# Nanobody variants against a DUF551 protein from Haemophilus parahaemolyticus

The target was a DUF551 domain-containing protein from Haemophilus parahaemolyticus, possibly a single domain of it.

Target sequence: MSNWIKCSERLPEVIGEFNMSHSILLYGQEDVFEPFCIFIGYMIEGNRFYSDNGECENITHWQPLPEPPREK

Starting binder, a 126-residue nanobody: QVQLVESGGGLVQAGGSLRLSCAASGRTISDYTMGWFRQAPGKEREIVGAIIANGDGTYYADSVRGRVTISRDYAQNTVYLQMNSLKPEDTAVYYCAALEVTIIGGIRYPSDTEYWGQGTQVTVSS

The target site combined a loop bearing Glu17, Phe18 and Met20, strand residues including Tyr42, Ile44, Arg48 and Tyr50, and a loop from Ser51 to Glu55, along with Ser23 and Leu65. Numbering runs sequentially along each chain, without an antibody scheme.

All structures and effects came from computation, not experiment. Each variant was compared with the parent sequence, the best design up to that point.

## p.Arg108Tyr + p.Ser111Met

In the binder's CDR3, Arg108 hydrogen-bonded through its backbone to target Ser23 and formed a salt bridge with target Asp52, while Ser111 grazed target Ile15. The variant was predicted to engage the target about as strongly as the parent, which was retained. Tyr108 kept the backbone bonds and lay against target Met20, perhaps offsetting the lost salt bridge. Met111 remained peripheral.

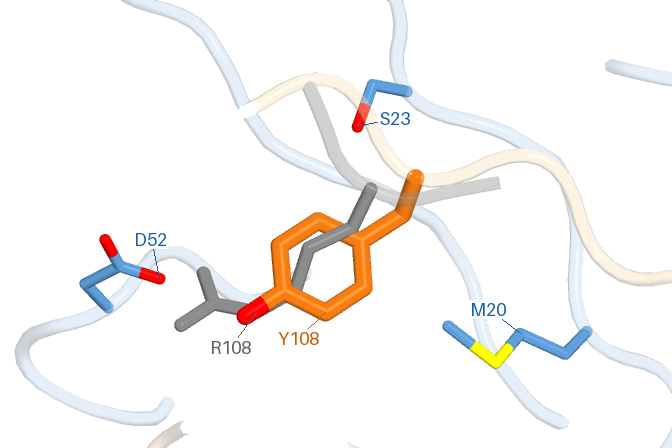
Binder p.Arg108Tyr beside target Met20, Ser23 and Asp52, with the old side chain gray, the new one orange and target residues blue. Throughout, dashed lines are the polar contacts of just the one model drawn; the text goes by what most predictions agree on, which may be fewer bonds.

## p.Ala97Phe + p.Ser111Tyr

Binder Ala97, at the base of CDR3, rested on target Phe18, and Ser111 brushed target Ile15. This variant was a weaker predicted binder and was dropped. It could not be placed reliably on the target, so crowding by either new ring is only a guess.

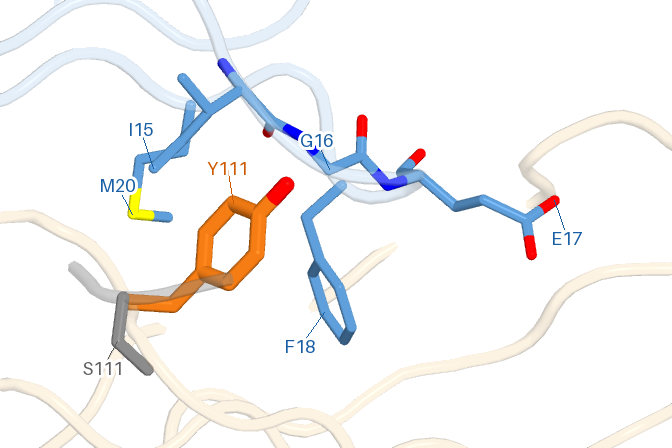
Binder p.Ser111Tyr near target Ile15 to Phe18 and Met20, overlaid on the parent's pose.

## p.Gly57Val + p.Thr113Tyr

Binder Gly57 in CDR2 lightly touched target Gly54, and Thr113 in CDR3 had no stable contact. The prediction was a probable impairment, and the parent stayed. With no dependable model of the complex, neither mutation could be singled out.

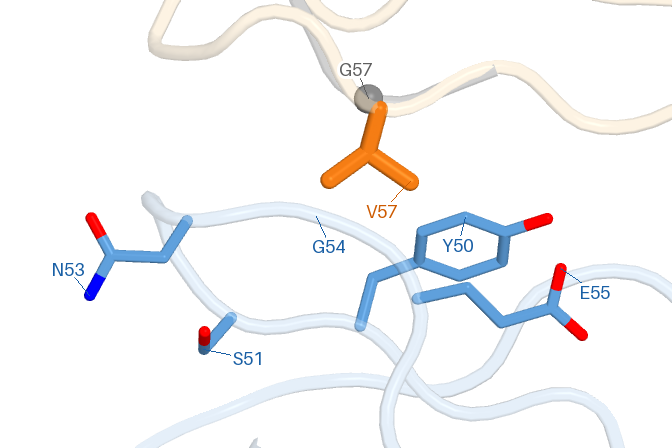
Binder p.Gly57Val near target Tyr50, Asn53 and Gly54, overlaid on the parent's pose.

## p.Ala53Ile + p.Asn54Pro

Neither of these binder CDR2 residues touched the target consistently. All told, the variant was predicted to bind more strongly, and it became the parent. Ile53 still made no steady contact and Pro54 only grazed target Asp52, but neighboring binder Ile52 gained packing against target Ile44. Proline restricts the backbone, so the pair may have helped by shaping the loop.

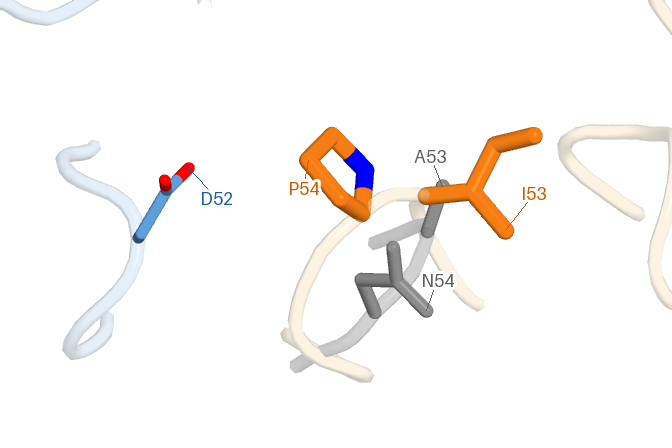
Binder p.Ala53Ile + p.Asn54Pro near target Asp52.

## p.Ile103Val + p.Glu114Tyr

In binder CDR3, Ile103 had no lasting contact. Glu114 lay along target Gly16, Glu17 and Phe18, hydrogen-bonding to the loop's backbone despite sitting near the like charge of Glu17. The modelled variant engaged the target less strongly than the parent and was discarded. Tyr114 removed that repulsion but lost the Gly16 contact and the bond to Phe18. Binder Tyr59 and Tyr60 also let go of target Arg48, suggesting a wider shift that either mutation might have caused.

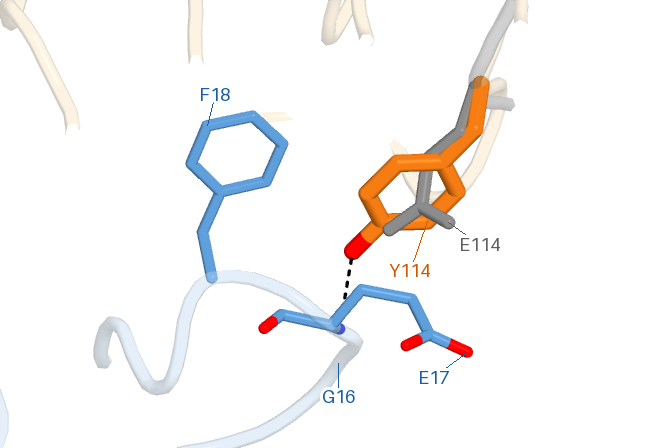
Binder p.Glu114Tyr beside target Gly16, Glu17 and Phe18, with the parent overlaid on the variant's pose.

## p.Ala50Thr + p.Ile107Val

Binder Ala50 in CDR2 met target Phe18, while Ile107 in CDR3 spanned target Ser23 and Leu65. The result was a weaker predicted binder and was not kept. Thr50 still met Phe18, but the shorter Val107 reached only Leu65, and packing on target Ile44, Met20 and Glu17 thinned elsewhere. Lost reach or a polar group beside Phe18 may have loosened the fit.

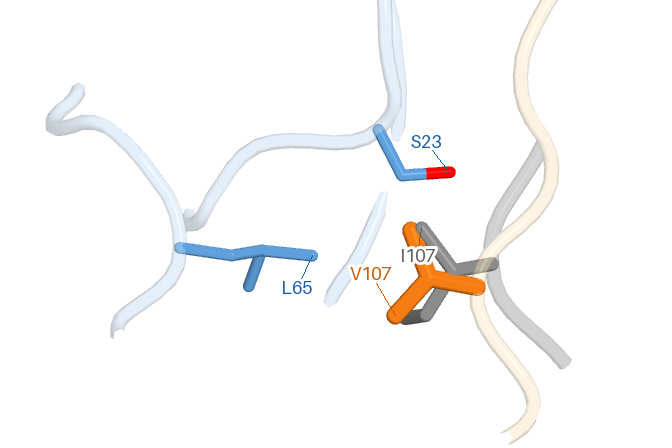
Binder p.Ile107Val beside target Ser23 and Leu65.

## p.Pro54Ser + p.Leu99His

Binder Pro54 skimmed target Asp52, and Leu99 in CDR3 leaned on target Phe18. Modelling indicated a probable impairment, leaving the parent unchanged. Both replacements kept those contacts, although binder Tyr109 came off target His22. A more flexible CDR2 is one possible cause, but the contacts explained little.

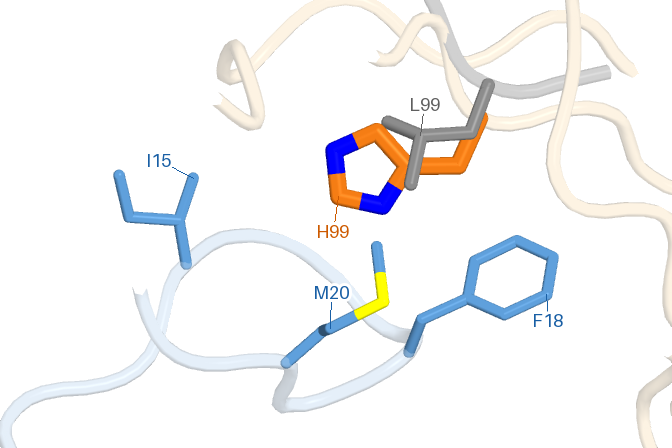
Binder p.Leu99His near target Ile15, Phe18 and Met20.

## p.Tyr109Val + p.Ser111Leu

Binder Tyr109 lay against target His22, and Ser111 just reached target Ile15. Overall, the variant was expected to bind more weakly and was set aside. Val109 merely brushed target Ser23, and Leu111 found no steady partner. Binder Pro110 left target Met20 and Ser21, and Arg108 lost a backbone bond, so the aromatic ring may have supported this stretch of CDR3.

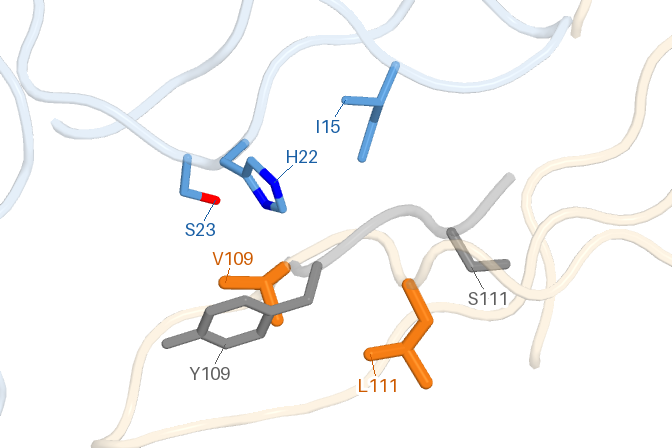
Binder p.Tyr109Val + p.Ser111Leu near target Ile15, His22 and Ser23.

## p.Gly57Val + p.Leu99Asn

In this parent, binder Gly57 had no regular contact and Leu99 touched target Phe18. The variant was predicted to engage the target more strongly and became the new parent. Val57 nestled against target Tyr50, Asp52 and Gly54, while Asn99 maintained the Phe18 contact. Filling the space beside glycine plausibly outweighed small losses at target Met20 and Phe18, though Asn99 may have contributed. The earlier setback with Val57 may therefore have reflected Tyr113 or the different CDR2.

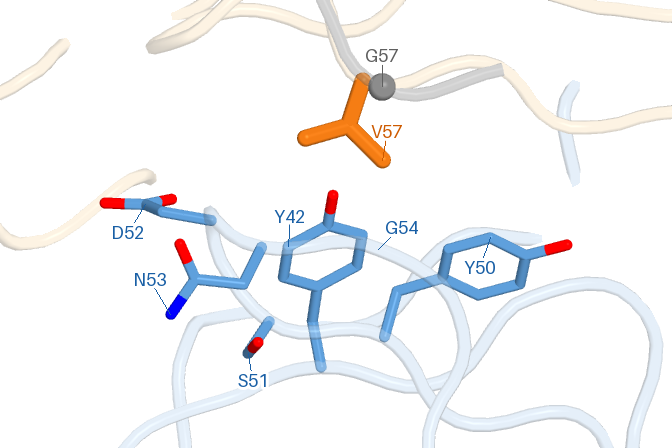
Binder p.Gly57Val beside target Tyr50, Asp52 and Gly54.

## p.Tyr59Asp + p.Ala97Asn

Binder Tyr59 in CDR2 covered target Ile44, Arg48 and Tyr50, and Ala97 adjoined target Phe18. This was a far weaker predicted binder and was rejected. Asp59 gained a salt bridge to Arg48 and a hydrogen bond to Tyr50, but binder Tyr60 and Asp62 lost their own bonds to Arg48. The new charge probably substituted poorly for a broad ring, and burying polar Asn97 against Phe18 may have added to the cost.

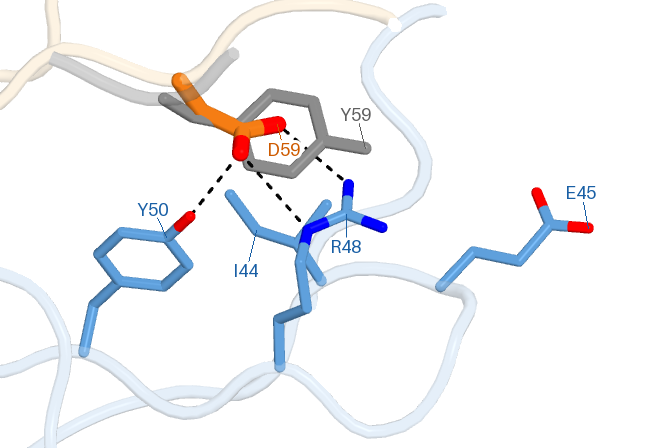
Binder p.Tyr59Asp beside target Ile44, Arg48 and Tyr50.

## p.Ala97Leu + p.Asp112Asn

Binder Ala97 contacted target Phe18, while Asp112 in CDR3 skirted target Ile15 and Gly16. The prediction was a probable wash, so the parent stood. Leu97 reached target Glu17 as well as Phe18, and Asn112 touched Ile15 and hydrogen-bonded to the Gly16 backbone. Binder Glu114 lost its packing on Phe18, and the added contacts brought no clear net benefit.

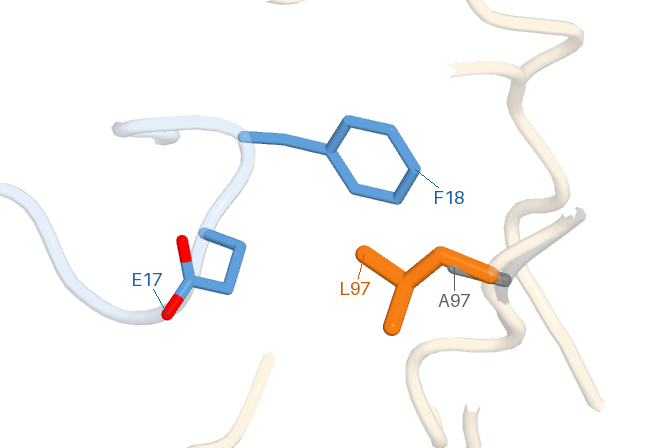
Binder p.Ala97Leu beside target Glu17 and Phe18.

## p.Ser30Asp + p.Glu114Tyr

Binder Ser30 in CDR1 had no stable contact. Glu114 ran along target Gly16 to Phe18 and bonded to the Glu17 backbone. All told, this variant was predicted to bind more strongly and took over as parent. Asp30 found no steady partner, whereas Tyr114 preserved the glutamate's contacts. Binder Ile47 gained contact with Phe18 as Ala97 lost it. A neutral ring may suit this acidic loop, but the earlier result with Tyr114 suggests that any benefit depended on the accompanying residues.

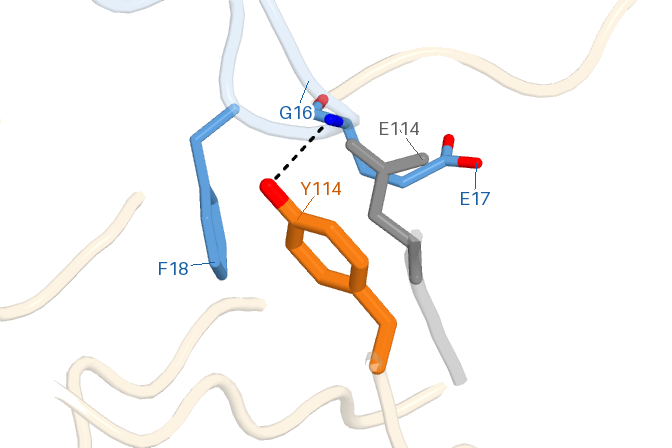
Binder p.Glu114Tyr beside target Gly16, Glu17 and Phe18.

## p.Gly35Arg + p.Gly106Phe

Binder Gly35 in CDR1 sat at the edge of target Phe18, and Gly106 in CDR3 grazed target Ile40. The variant was predicted to engage the target far less strongly and was abandoned. No trustworthy complex emerged. Either bulky side chain could have obstructed a close approach or disturbed a backbone shape that glycine allowed.

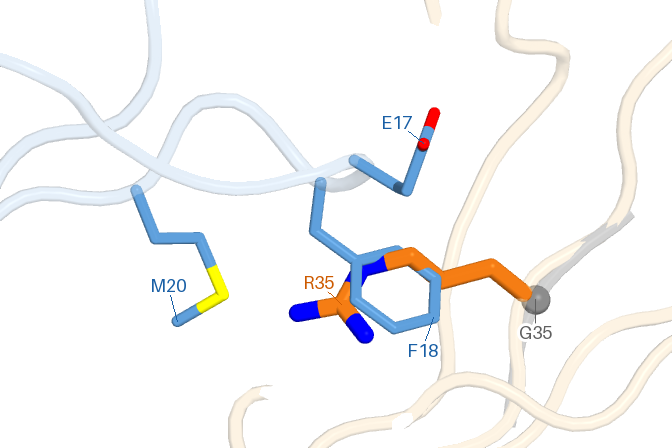
Binder p.Gly35Arg near target Glu17, Phe18 and Met20, overlaid on the parent's pose.

## p.Pro54Gly + p.Tyr114Glu

Binder Pro54 now pressed against target Asp52, and Tyr114 lined target Gly16 to Phe18. The variant was a weaker predicted binder, so both residues were retained. Gly54 had no steady contact, and binder Val57 slipped off target Asn53. Glu114 matched the tyrosine's contacts, and binder Arg108 regained bonds to target Ser23 and Asp52. A looser CDR2 or the restored negative charge could account for the decline.

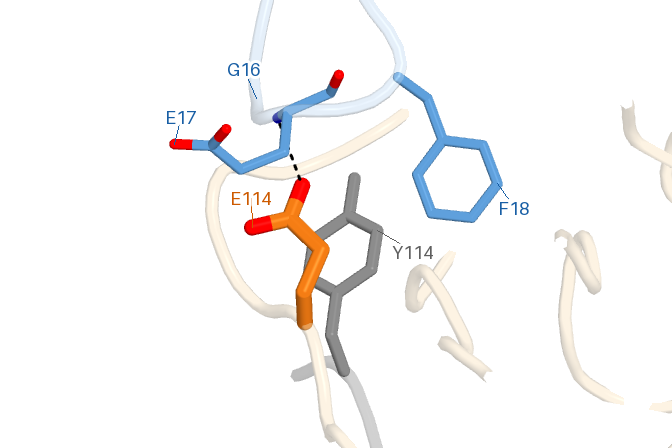
Binder p.Tyr114Glu beside target Gly16, Glu17 and Phe18.

## p.Tyr59Met + p.Ile107Thr

Binder Tyr59 bridged target Ile44, Arg48 and Tyr50, while Ile107 rested on target Leu65. The computed outcome was a probable impairment, and the parent remained. Met59 no longer reached Arg48, and Thr107 only brushed Leu65 and target Ser23. Both mutations reduced packing, a likely reason for the decline.

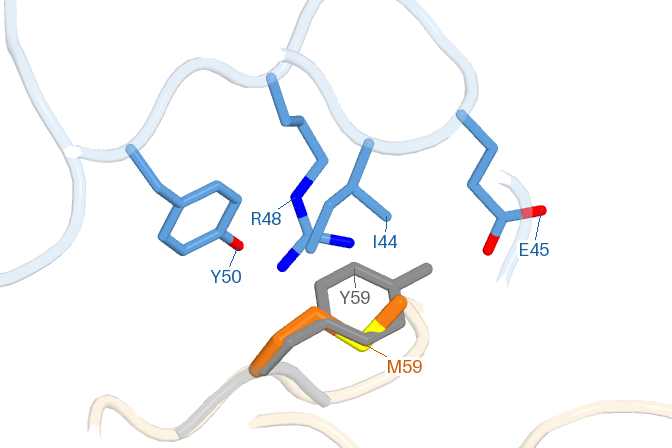
Binder p.Tyr59Met beside target Ile44, Arg48 and Tyr50.

## p.Thr113Val + p.Tyr114Glu

Binder Thr113 had no consistent contact, while Tyr114 lay along target Gly16 to Phe18. Overall, the variant was predicted to bind far more weakly and was not adopted. It yielded no reliable placement. Glu114 had been compatible with a defined complex before, and both variants replacing Thr113 lacked one, hinting that this threonine supported CDR3's shape.

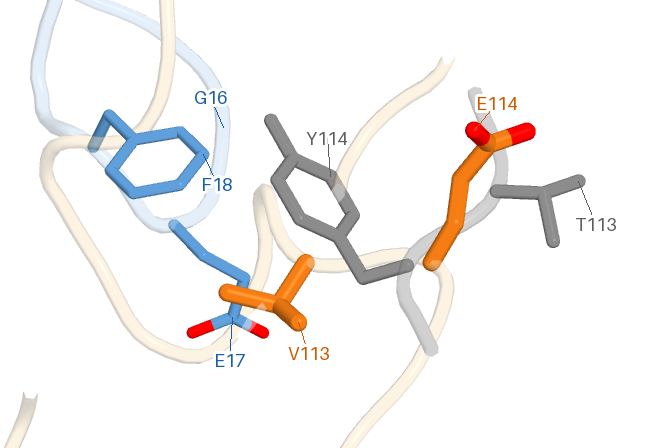
Binder p.Thr113Val + p.Tyr114Glu near target Gly16, Glu17 and Phe18, overlaid on the parent's pose.

## The best design

The best design carried p.Ser30Asp + p.Ala53Ile + p.Asn54Pro + p.Gly57Val + p.Leu99Asn + p.Glu114Tyr. It was predicted to bind far better than the starting nanobody, with a confidently modelled interface.

Final sequence: QVQLVESGGGLVQAGGSLRLSCAASGRTIDDYTMGWFRQAPGKEREIVGAIIIPGDVTYYADSVRGRVTISRDYAQNTVYLQMNSLKPEDTAVYYCAANEVTIIGGIRYPSDTYYWGQGTQVTVSS

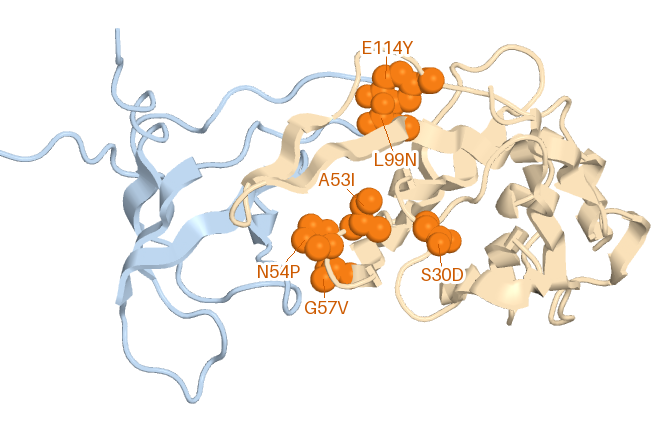
The final complex, with the target pale blue, the binder pale orange and side chains differing from the start as orange spheres.

## What this target wants from a binder

Because mutations came in pairs, individual preferences remain inferences. The predictions favored enclosing target Phe18 with binder Thr33, Phe37, Ile47, Ala50, Asn99 and Tyr114. Beside it, target Glu17 was met by binder Arg45 and Trp116, and a neutral aromatic at binder position 114 suited the later designs.

Across the site, the predictions favored aromatic binder Tyr59 over target Ile44, Arg48 and Tyr50, with binder Asp62 and the Tyr60 backbone holding Arg48. They also favored compact, hydrophobic binder Val57 and rigid Pro54 against the target's Asp52 loop, and the full reach of binder Ile107 toward target Leu65. Binder position 108 kept its backbone bonding to target Ser23 with either arginine or tyrosine.

The predictions argued against bulk at binder glycines 35 and 106, phenylalanine or asparagine at 97, smaller side chains at 59, 107 and 109, and replacing Pro54 or Thr113. A new salt bridge was no guarantee of improvement when it came at the expense of existing packing and bonds.